The target is a LysR substrate-binding domain-containing protein from Gammaproteobacteria.

Target sequence: MARAPQLETELHHGMSGSVLNRIEQGDLDVGFYLSPPGQGPGLEREQGHETLAWRELTHFDYHVIAPAGWEKRLIDTRWEHLATLPWIVTPQDSAHHRLLKQALAKSGAMPNRVAQVDQEACMLDLVRAGVGLSLARDALAMAERQESGLAVADNIRLPCALSFIWRHDSAAEPTVNAALSTLDEVWPHRLD

Starting minibinder sequence: MSPRRREPSEVIDDPYFRRFEVTLAPGGGRLRLAPASSDVDYGEEVDPARNRITVWINTDPPAR

Folding the sequences together gives this model.
């Protein structure tokens, strides 16, 4: 039975477990997802080639940014040392949290959390104010170094991929199919 | 000072800003999606006359 004609969108703050579950359950049709390159949502969802499909759209790096004047604290640093410094973190279901947790997993360290914010702009304000360090995408980190004089840990990079996620069995649905047909025009296949 | 964010109508060929346009079948439709995280800037625009939903994603800050 056809629904009444109308256009509806629903944009939600990205939440790893919630987004994947809601797509699987049919509460969301598609989503954007951040993960280490080559993994998509696989490690954080049901095993195998079950209900979710994905396509990597682009790659970028995260860097550790810190208040102006902290450069000496970051020279030739390691994740074990960084964990002892004040961290501005994001909610547990965020990409920042997952990336930071993964980076610290090998050392077993926990970040010294001094603040938690849920918006990138708020995170940047706190770093500029001298509160602590955090993660920023490469282009943002370089812009903040240039504009605000923030310190960047030059020997630390966290590779990340932006992916598009959908339910495997929904690719033929008109809205999902239309979205999928635009991907190659928006994000070329060569991801380097 | 915070990086300047671009309005969707101002972005045409910005390498850091992507427009994701979906034209739905006649009769409309529903597209429910989630952005990747709080560090991915996004918005949407609905054009009922053309059965089109435009979503824009900014994966990098705007150039100064």
């Amino acid at each position: 039975m056809a629904r009444a004609p109308q256009l509806e969108t629903e944009l939600h703050h990205g939440m790893s477990g919630s987004v994947l579950n809601r797509i699987e359950q049919g509460d969301l049709d598609v989503g954007f997802y951040l993960s280490p390159p080559g993994q998509g949502p696989g490690l954080e969802r049901e095993q195998g080639h079950e209900t979710l499909a994905w396509r990597e759209l682009t790659h970028f790096d995260y860097h550790v940014i810190a208040p102006a004047g902290w450069e000496k604290r970051l020279i030739d640093t390691r994740w074990e040392h960084l964990a002892t410094l004040p961290w501005i973190v994001t909610p547990q279901d965020s990409a920042h949290h997952r990336l930071l947790k993964q980076a610290l997993a090998k050392s077993g360290a926990m970040p010294n959390r001094v603040a938690q914010v849920d918006q990138e702009a708020c995170m940047l304000d706190l770093v500029r104010a001298g509160v602590g360090l955090s993660l920023a995408r490469d282009a943002l980190a370089m812009a903040e170094r240039q504009e605000s004089g923030l310190a960047v840990a030059d020997n630390i990079r966290l590779p990340c991929a932006l992916s598009f996620i959908w339910r495997h069995d929904s690719a033929a649905e008109p809205t999902v199919n239309a979205a999928l047909s635009t991907l190659d025009e928006v994000w070329p296949h060569r991801l380097d | 000072m915070s990086p300047r964010r671009r309005e969707p109508s101002e972005v045409i060929d910005d390498p850091y800003f992507r427009r994701f346009e979906v034209t739905l079948a006649p009769g409309g439709g529903r597209l429910r999606l989630a952005p990747a995280s709080s560090d991915v800037d996004y918005g949407e625009e609905v054009d009922p006359a053309r059965n089109r939903i435009t979503v824009w994603i900014n994966t990098d800050p705007p150039a100064r």

Every structure and outcome here is computed rather than measured.

## Trial 1: P3R and G43A

Do the binder edits P3R, in a loop, and G43A, in strand 3, strengthen or weaken the complex?

Result: They do neither, by prediction. The binder cannot be placed reliably on the target with or without them, so there are no contacts to interpret. The starting design stays.

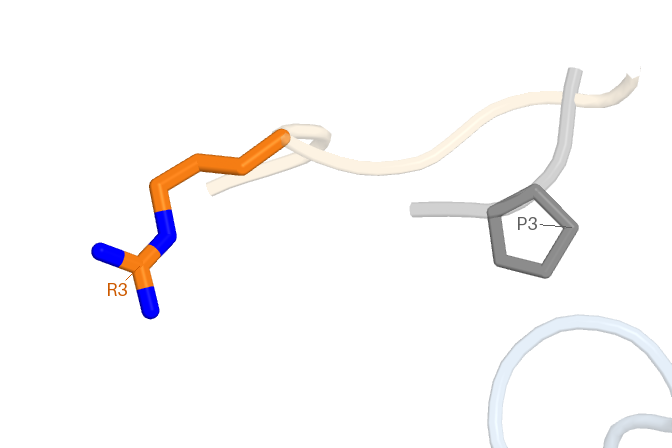
P3R, with no target residue near enough to draw; close-ups show old side chains in gray, new ones in orange and target residues in blue. The close-ups each come from a single predicted structure, whose polar contacts are dashed; the text goes by what most predictions agree on, which may be fewer bonds.

## Trial 2: N51G and P61E

How do N51G, in strand 4, and P61E, in a loop, change binding?

Result: They boost predicted binding greatly, and both are carried forward. The binder now takes a definite position, with its E61 hydrogen-bonding to target T58 and its G51 just grazing target L7. Adding glycine and removing proline may each relax the backbone, but neither edit can be credited alone.

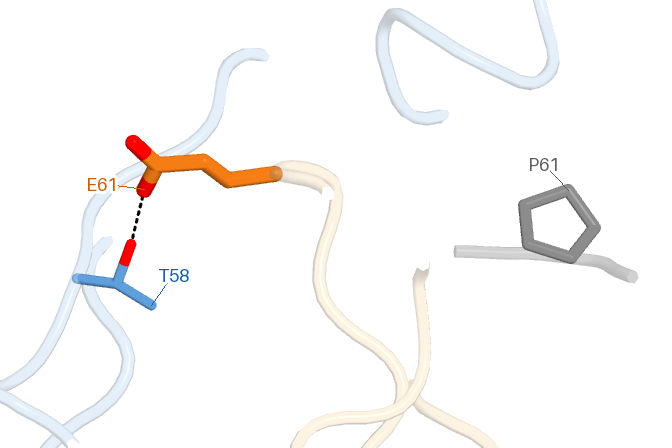
P61E beside target T58.

## Trial 3: P35I

Is P35I, in strand 2, better, worse or a tie?

Result: Better in predicted binding, and it is kept. Proline rested against target T9 and E10. Isoleucine packs against target L11 and makes backbone hydrogen bonds with H12 and G14, while binder R30 gains a salt bridge to target E10. Proline lacks a backbone NH, so replacing it probably lets the binder and target strands pair more fully.

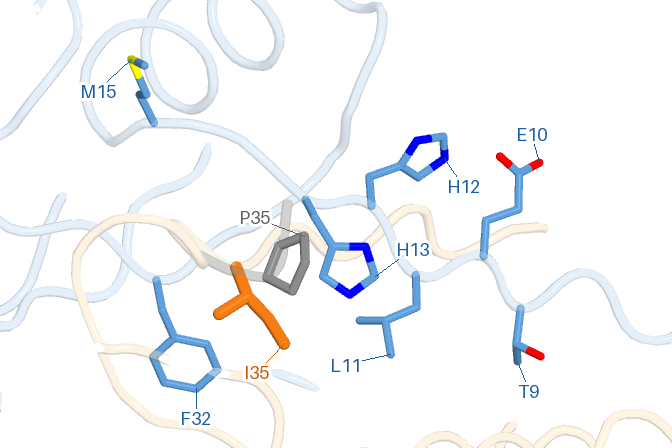
P35I with target T9, E10, L11 and H12.

## Trial 4: V22L

Does V22L, in strand 1, bind better or worse than the best design so far?

Result: Neither; modelled binding looks about equal, and V22 stays. Valine lies against A178, A179 and T182 on a target helix. Leucine keeps the alanines but loses T182, suggesting that this patch accepts a slightly larger aliphatic side chain without rewarding it.

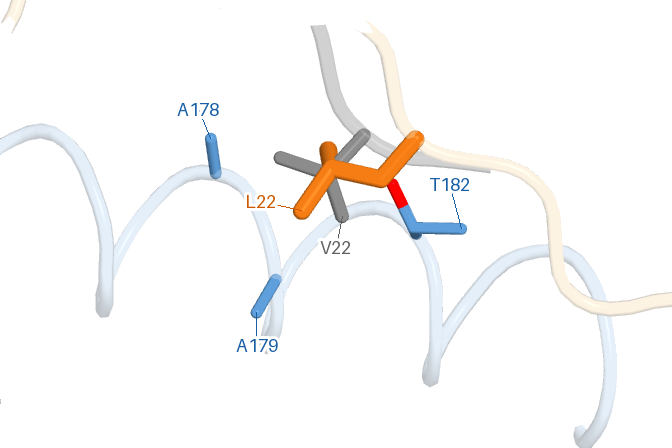
V22L with target A178, A179 and T182.

## Trial 5: F20I and R52H

Are F20I, in strand 1, and R52H, in strand 4, tolerated without loss of affinity?

Result: No, predicted affinity falls, and both are dropped. Binder F20 sat among target F32, F164, A179, T182 and L183; isoleucine gives up F164 and A179 and picks up W187. Binder position 52 only brushes target T9 either way. Losing the flat ring may be the cost, though the edits are not separated.

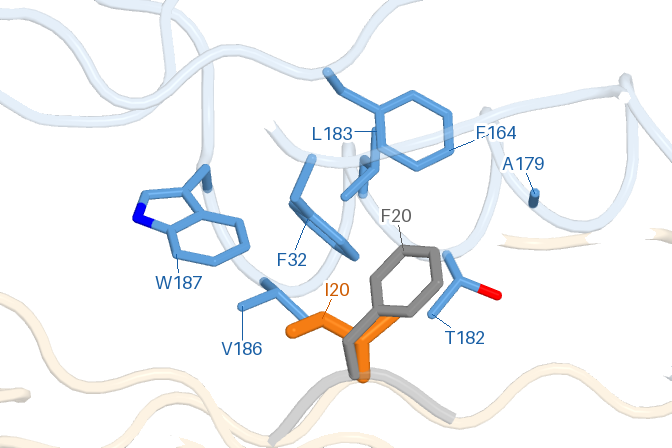
F20I with target F32, F164, A179, T182, L183 and W187.

## Trial 6: P3R and Y16R

With the loop edits P3R and Y16R, would the complex be more or less stable?

Result: About equally stable, as computed, so neither is kept. Binder R3 forms a salt bridge with target E120, which proline merely touched, but also approaches the target's positive R137. Attraction and repulsion may cancel. Binder position 16 has no lasting target contact as either residue.

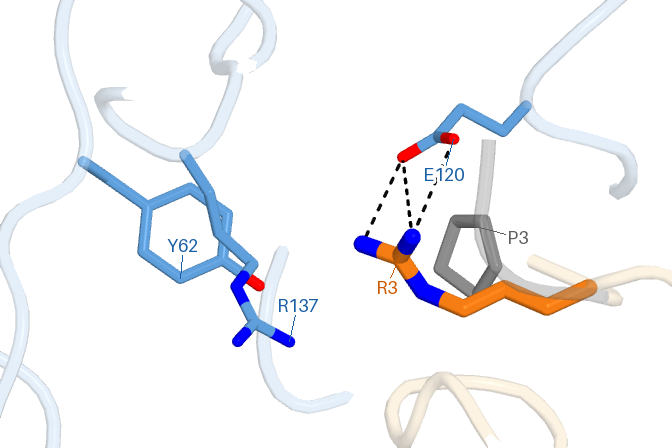
P3R with target Y62, E120 and R137.

## Trial 7: L24W and R52T

Do L24W, in strand 1, and R52T strengthen or weaken the complex?

Result: They weaken the predicted complex and are discarded. Binder L24 touched both target T9 and T175. Tryptophan hydrogen-bonds to T9 but leaves T175 for Q6, L7 and E8, and binder V22 loses target A178 and A179. The bulky ring may lift strand 1 off that helix, although R52T, which removes a faint contact with target T9, could contribute.

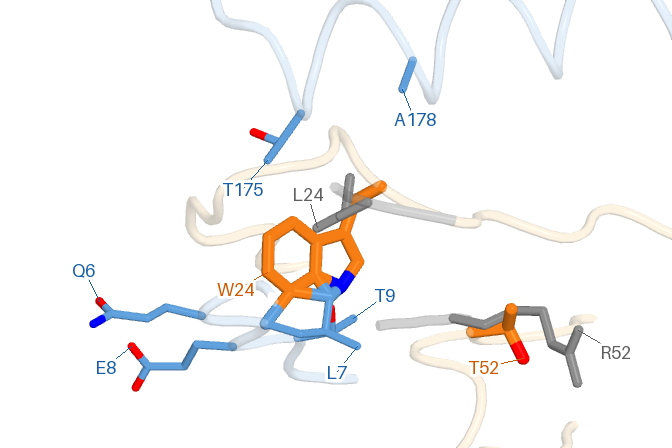
L24W and R52T with target Q6, L7, E8, T9 and T175.

## Trial 8: P3R

How does P3R alone change binding?

Result: It leaves predicted binding about as is, and P3 stays. The arginine again pairs with target E120 while sitting near target R137. A new salt bridge need not help, perhaps especially with a like charge next door.

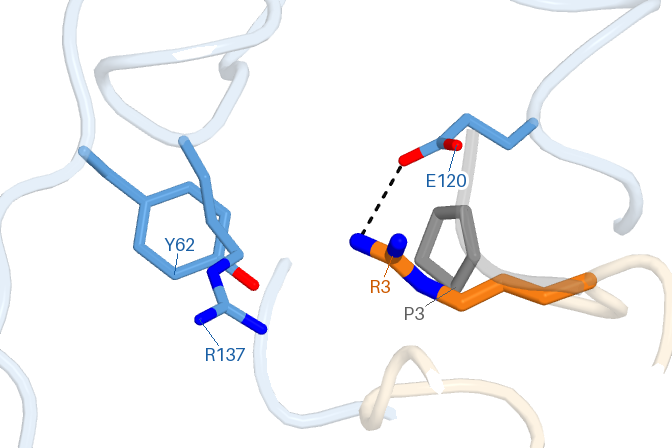
P3R near target Y62, E120 and R137.

## Trial 9: P3R and V22L

Is the combination of P3R and V22L better, worse or a tie?

Result: A predicted tie, so neither is adopted. Binder R3 meets the same opposing target charges, E120 and R137, and binder L22 again covers target A178 and A179 without T182. Edits that were neutral apart remain neutral together here.

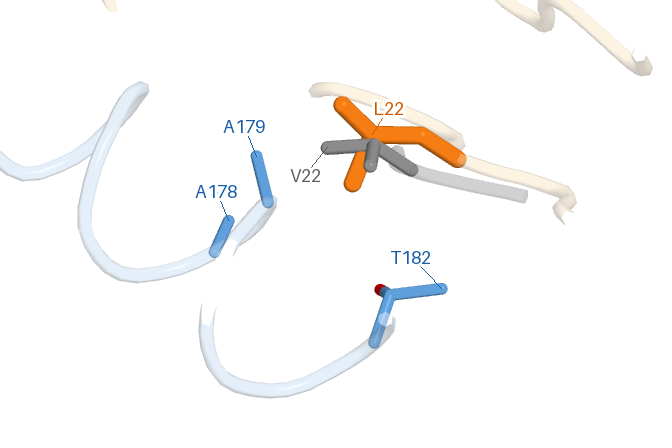
V22L beside target A178, A179 and T182.

## Trial 10: P26L and N58W

Do P26L, in a loop, and N58W, in strand 4, leave binding better or worse than in the best design so far?

Result: Far worse, by prediction, and both are dropped. Binder P26 hardly reached target L7, whereas leucine contacts L7, T175 and A179. However, tryptophan forfeits the hydrogen bond from binder N58 to target R137. The whole binder shifts, pulling its F20 off target F32 and F164, and its R18 off target W187. Either edit could be responsible.

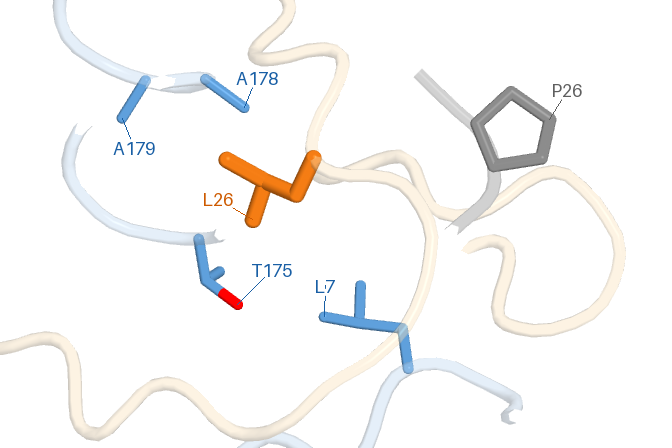
P26L with target L7, T175, A178 and A179.

## Trial 11: L24Y

Is L24Y tolerated without loss of affinity?

Result: No, computed affinity drops, and L24 stays. Tyrosine keeps target T175, reaches L7, and hydrogen-bonds to T9 and the E8 backbone. Yet binder V22 loses target A178 and T182, and the backbone of binder E21 loses its hydrogen bond to T182. As with tryptophan, a large ring seems to gain contacts at its neighbors' expense.

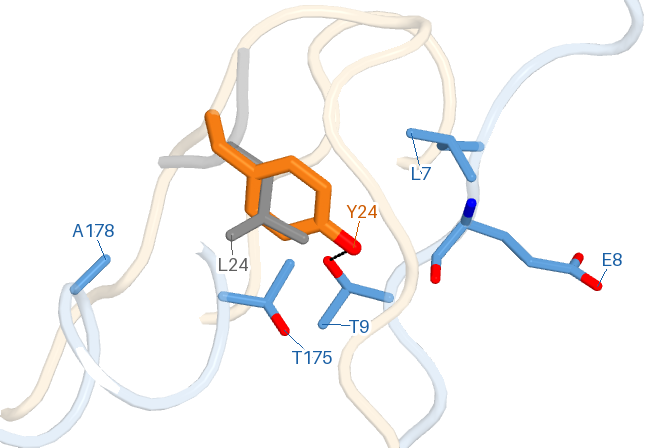
L24Y with target L7, E8, T9 and T175.

## Trial 12: E21F and V22F

With E21F and V22F in strand 1, would the complex be more or less stable?

Result: Less stable, as modelled, so neither is kept. Binder position 21 retains its backbone hydrogen bond to target T182. Binder F22 leaves target A178 and T182 and reaches F32 and F164, while binder F20 loses target F164 and A179. The rings may compete for space, but an effect of E21F cannot be excluded.

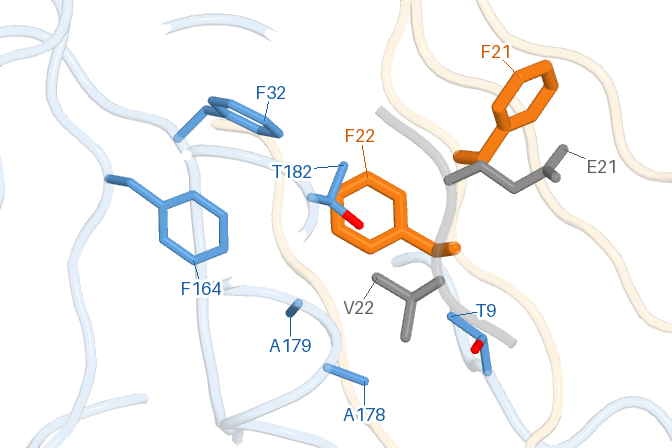
E21F and V22F with target F32, F164, A178, A179 and T182.

## Trial 13: V22E

Does V22E strengthen or weaken the complex?

Result: It weakens the predicted complex severely, and V22 stays. The binder no longer has a reliable position on the target. Valine lay against target A178, A179 and T182, so the likely problem is burying a charge on a largely nonpolar surface.

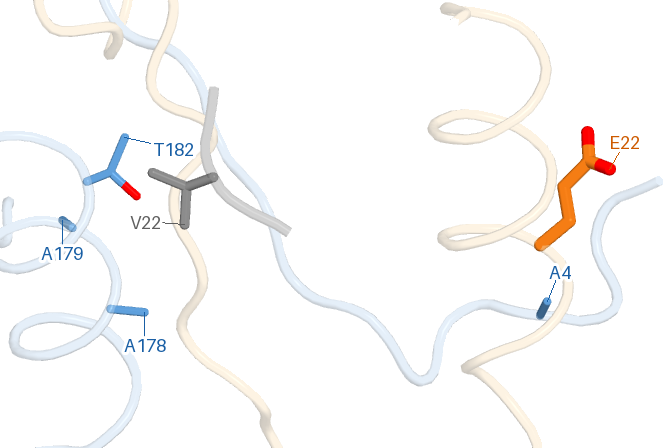
V22E overlaid on the earlier design's pose, with target A178, A179 and T182.

## Trial 14: I35M

How does I35M change binding?

Result: Expected binding is about unchanged, and I35 stays. Methionine contacts target F32 instead of L11 but preserves the backbone hydrogen bonds to H12 and G14. This suggests that strand pairing matters more here than the exact hydrophobic side chain.

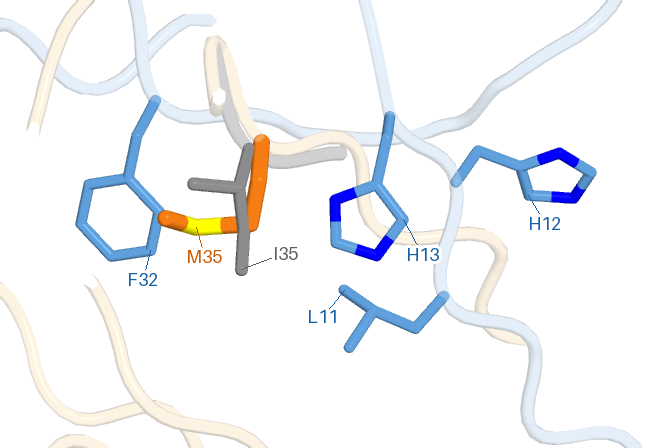
I35M with target L11, H12, H13 and F32.

## Trial 15: F20H and G28M

Is F20H together with the loop edit G28M better, worse or a tie?

Result: Better in predicted binding, and both are kept. Histidine holds on to target F32, trades phenylalanine's other contacts for V186 and W187, and hydrogen-bonds to W187. Methionine settles against target P174 and T175, which glycine scarcely reached. The polar ring, the added packing or both could explain the gain.

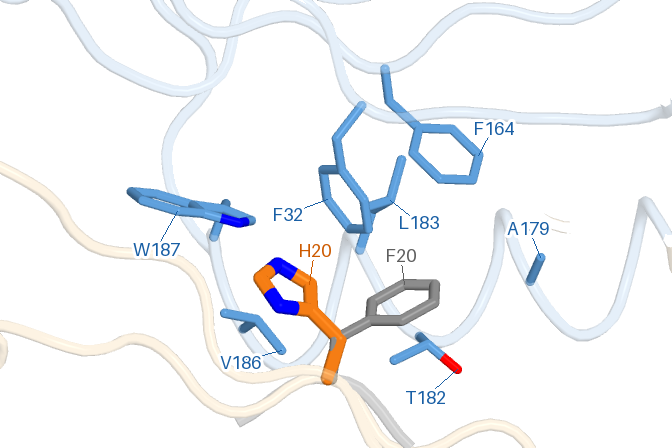
F20H with target F32, F164, V186 and W187.

## The final design

The best design overall comes from trial 15. It carries F20H, G28M, P35I, N51G and P61E, and is predicted to bind far better than the start, with a confidently modelled interface.

Final sequence: MSPRRREPSEVIDDPYFRRHEVTLAPGMGRLRLAIASSDVDYGEEVDPARGRITVWINTDEPAR

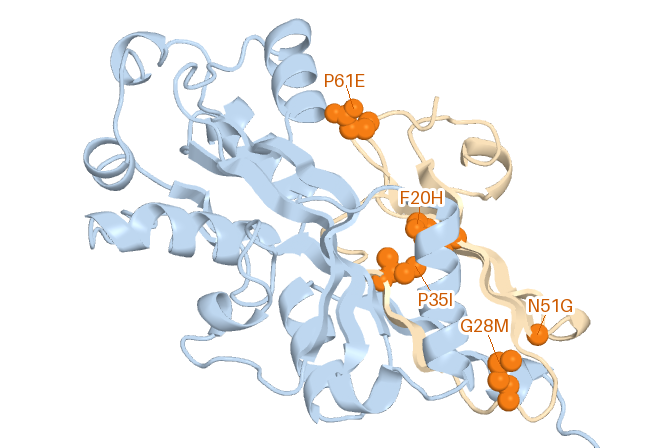
The final complex, with the target pale blue, the binder pale orange and side chains that differ from the start as orange spheres.

## What this target wants

The predictions favor a binder strand, positions 31 to 36, whose backbone pairs with target E8 to G14 on one side and D29 to F32 on the other. Position 35 suits isoleucine or methionine rather than proline. Around this core, binder R4, R30, R32 and D60 form salt bridges with target E120, E10, D29 and R137 respectively, though no trial edits them.

Along the target helix from P174 to V186, the predictions favor valine or leucine at binder position 22 and leucine at 24. On the evidence of paired edits, they also favor a ring at 20, best as histidine alongside methionine at 28, and glycine at 51 with glutamate at 61.

They disfavor glutamate at 22, large aromatics at 24 and possibly 22, and P26L combined with N58W. Above all, they argue against added bulk that pulls strand 1 away from its existing contacts.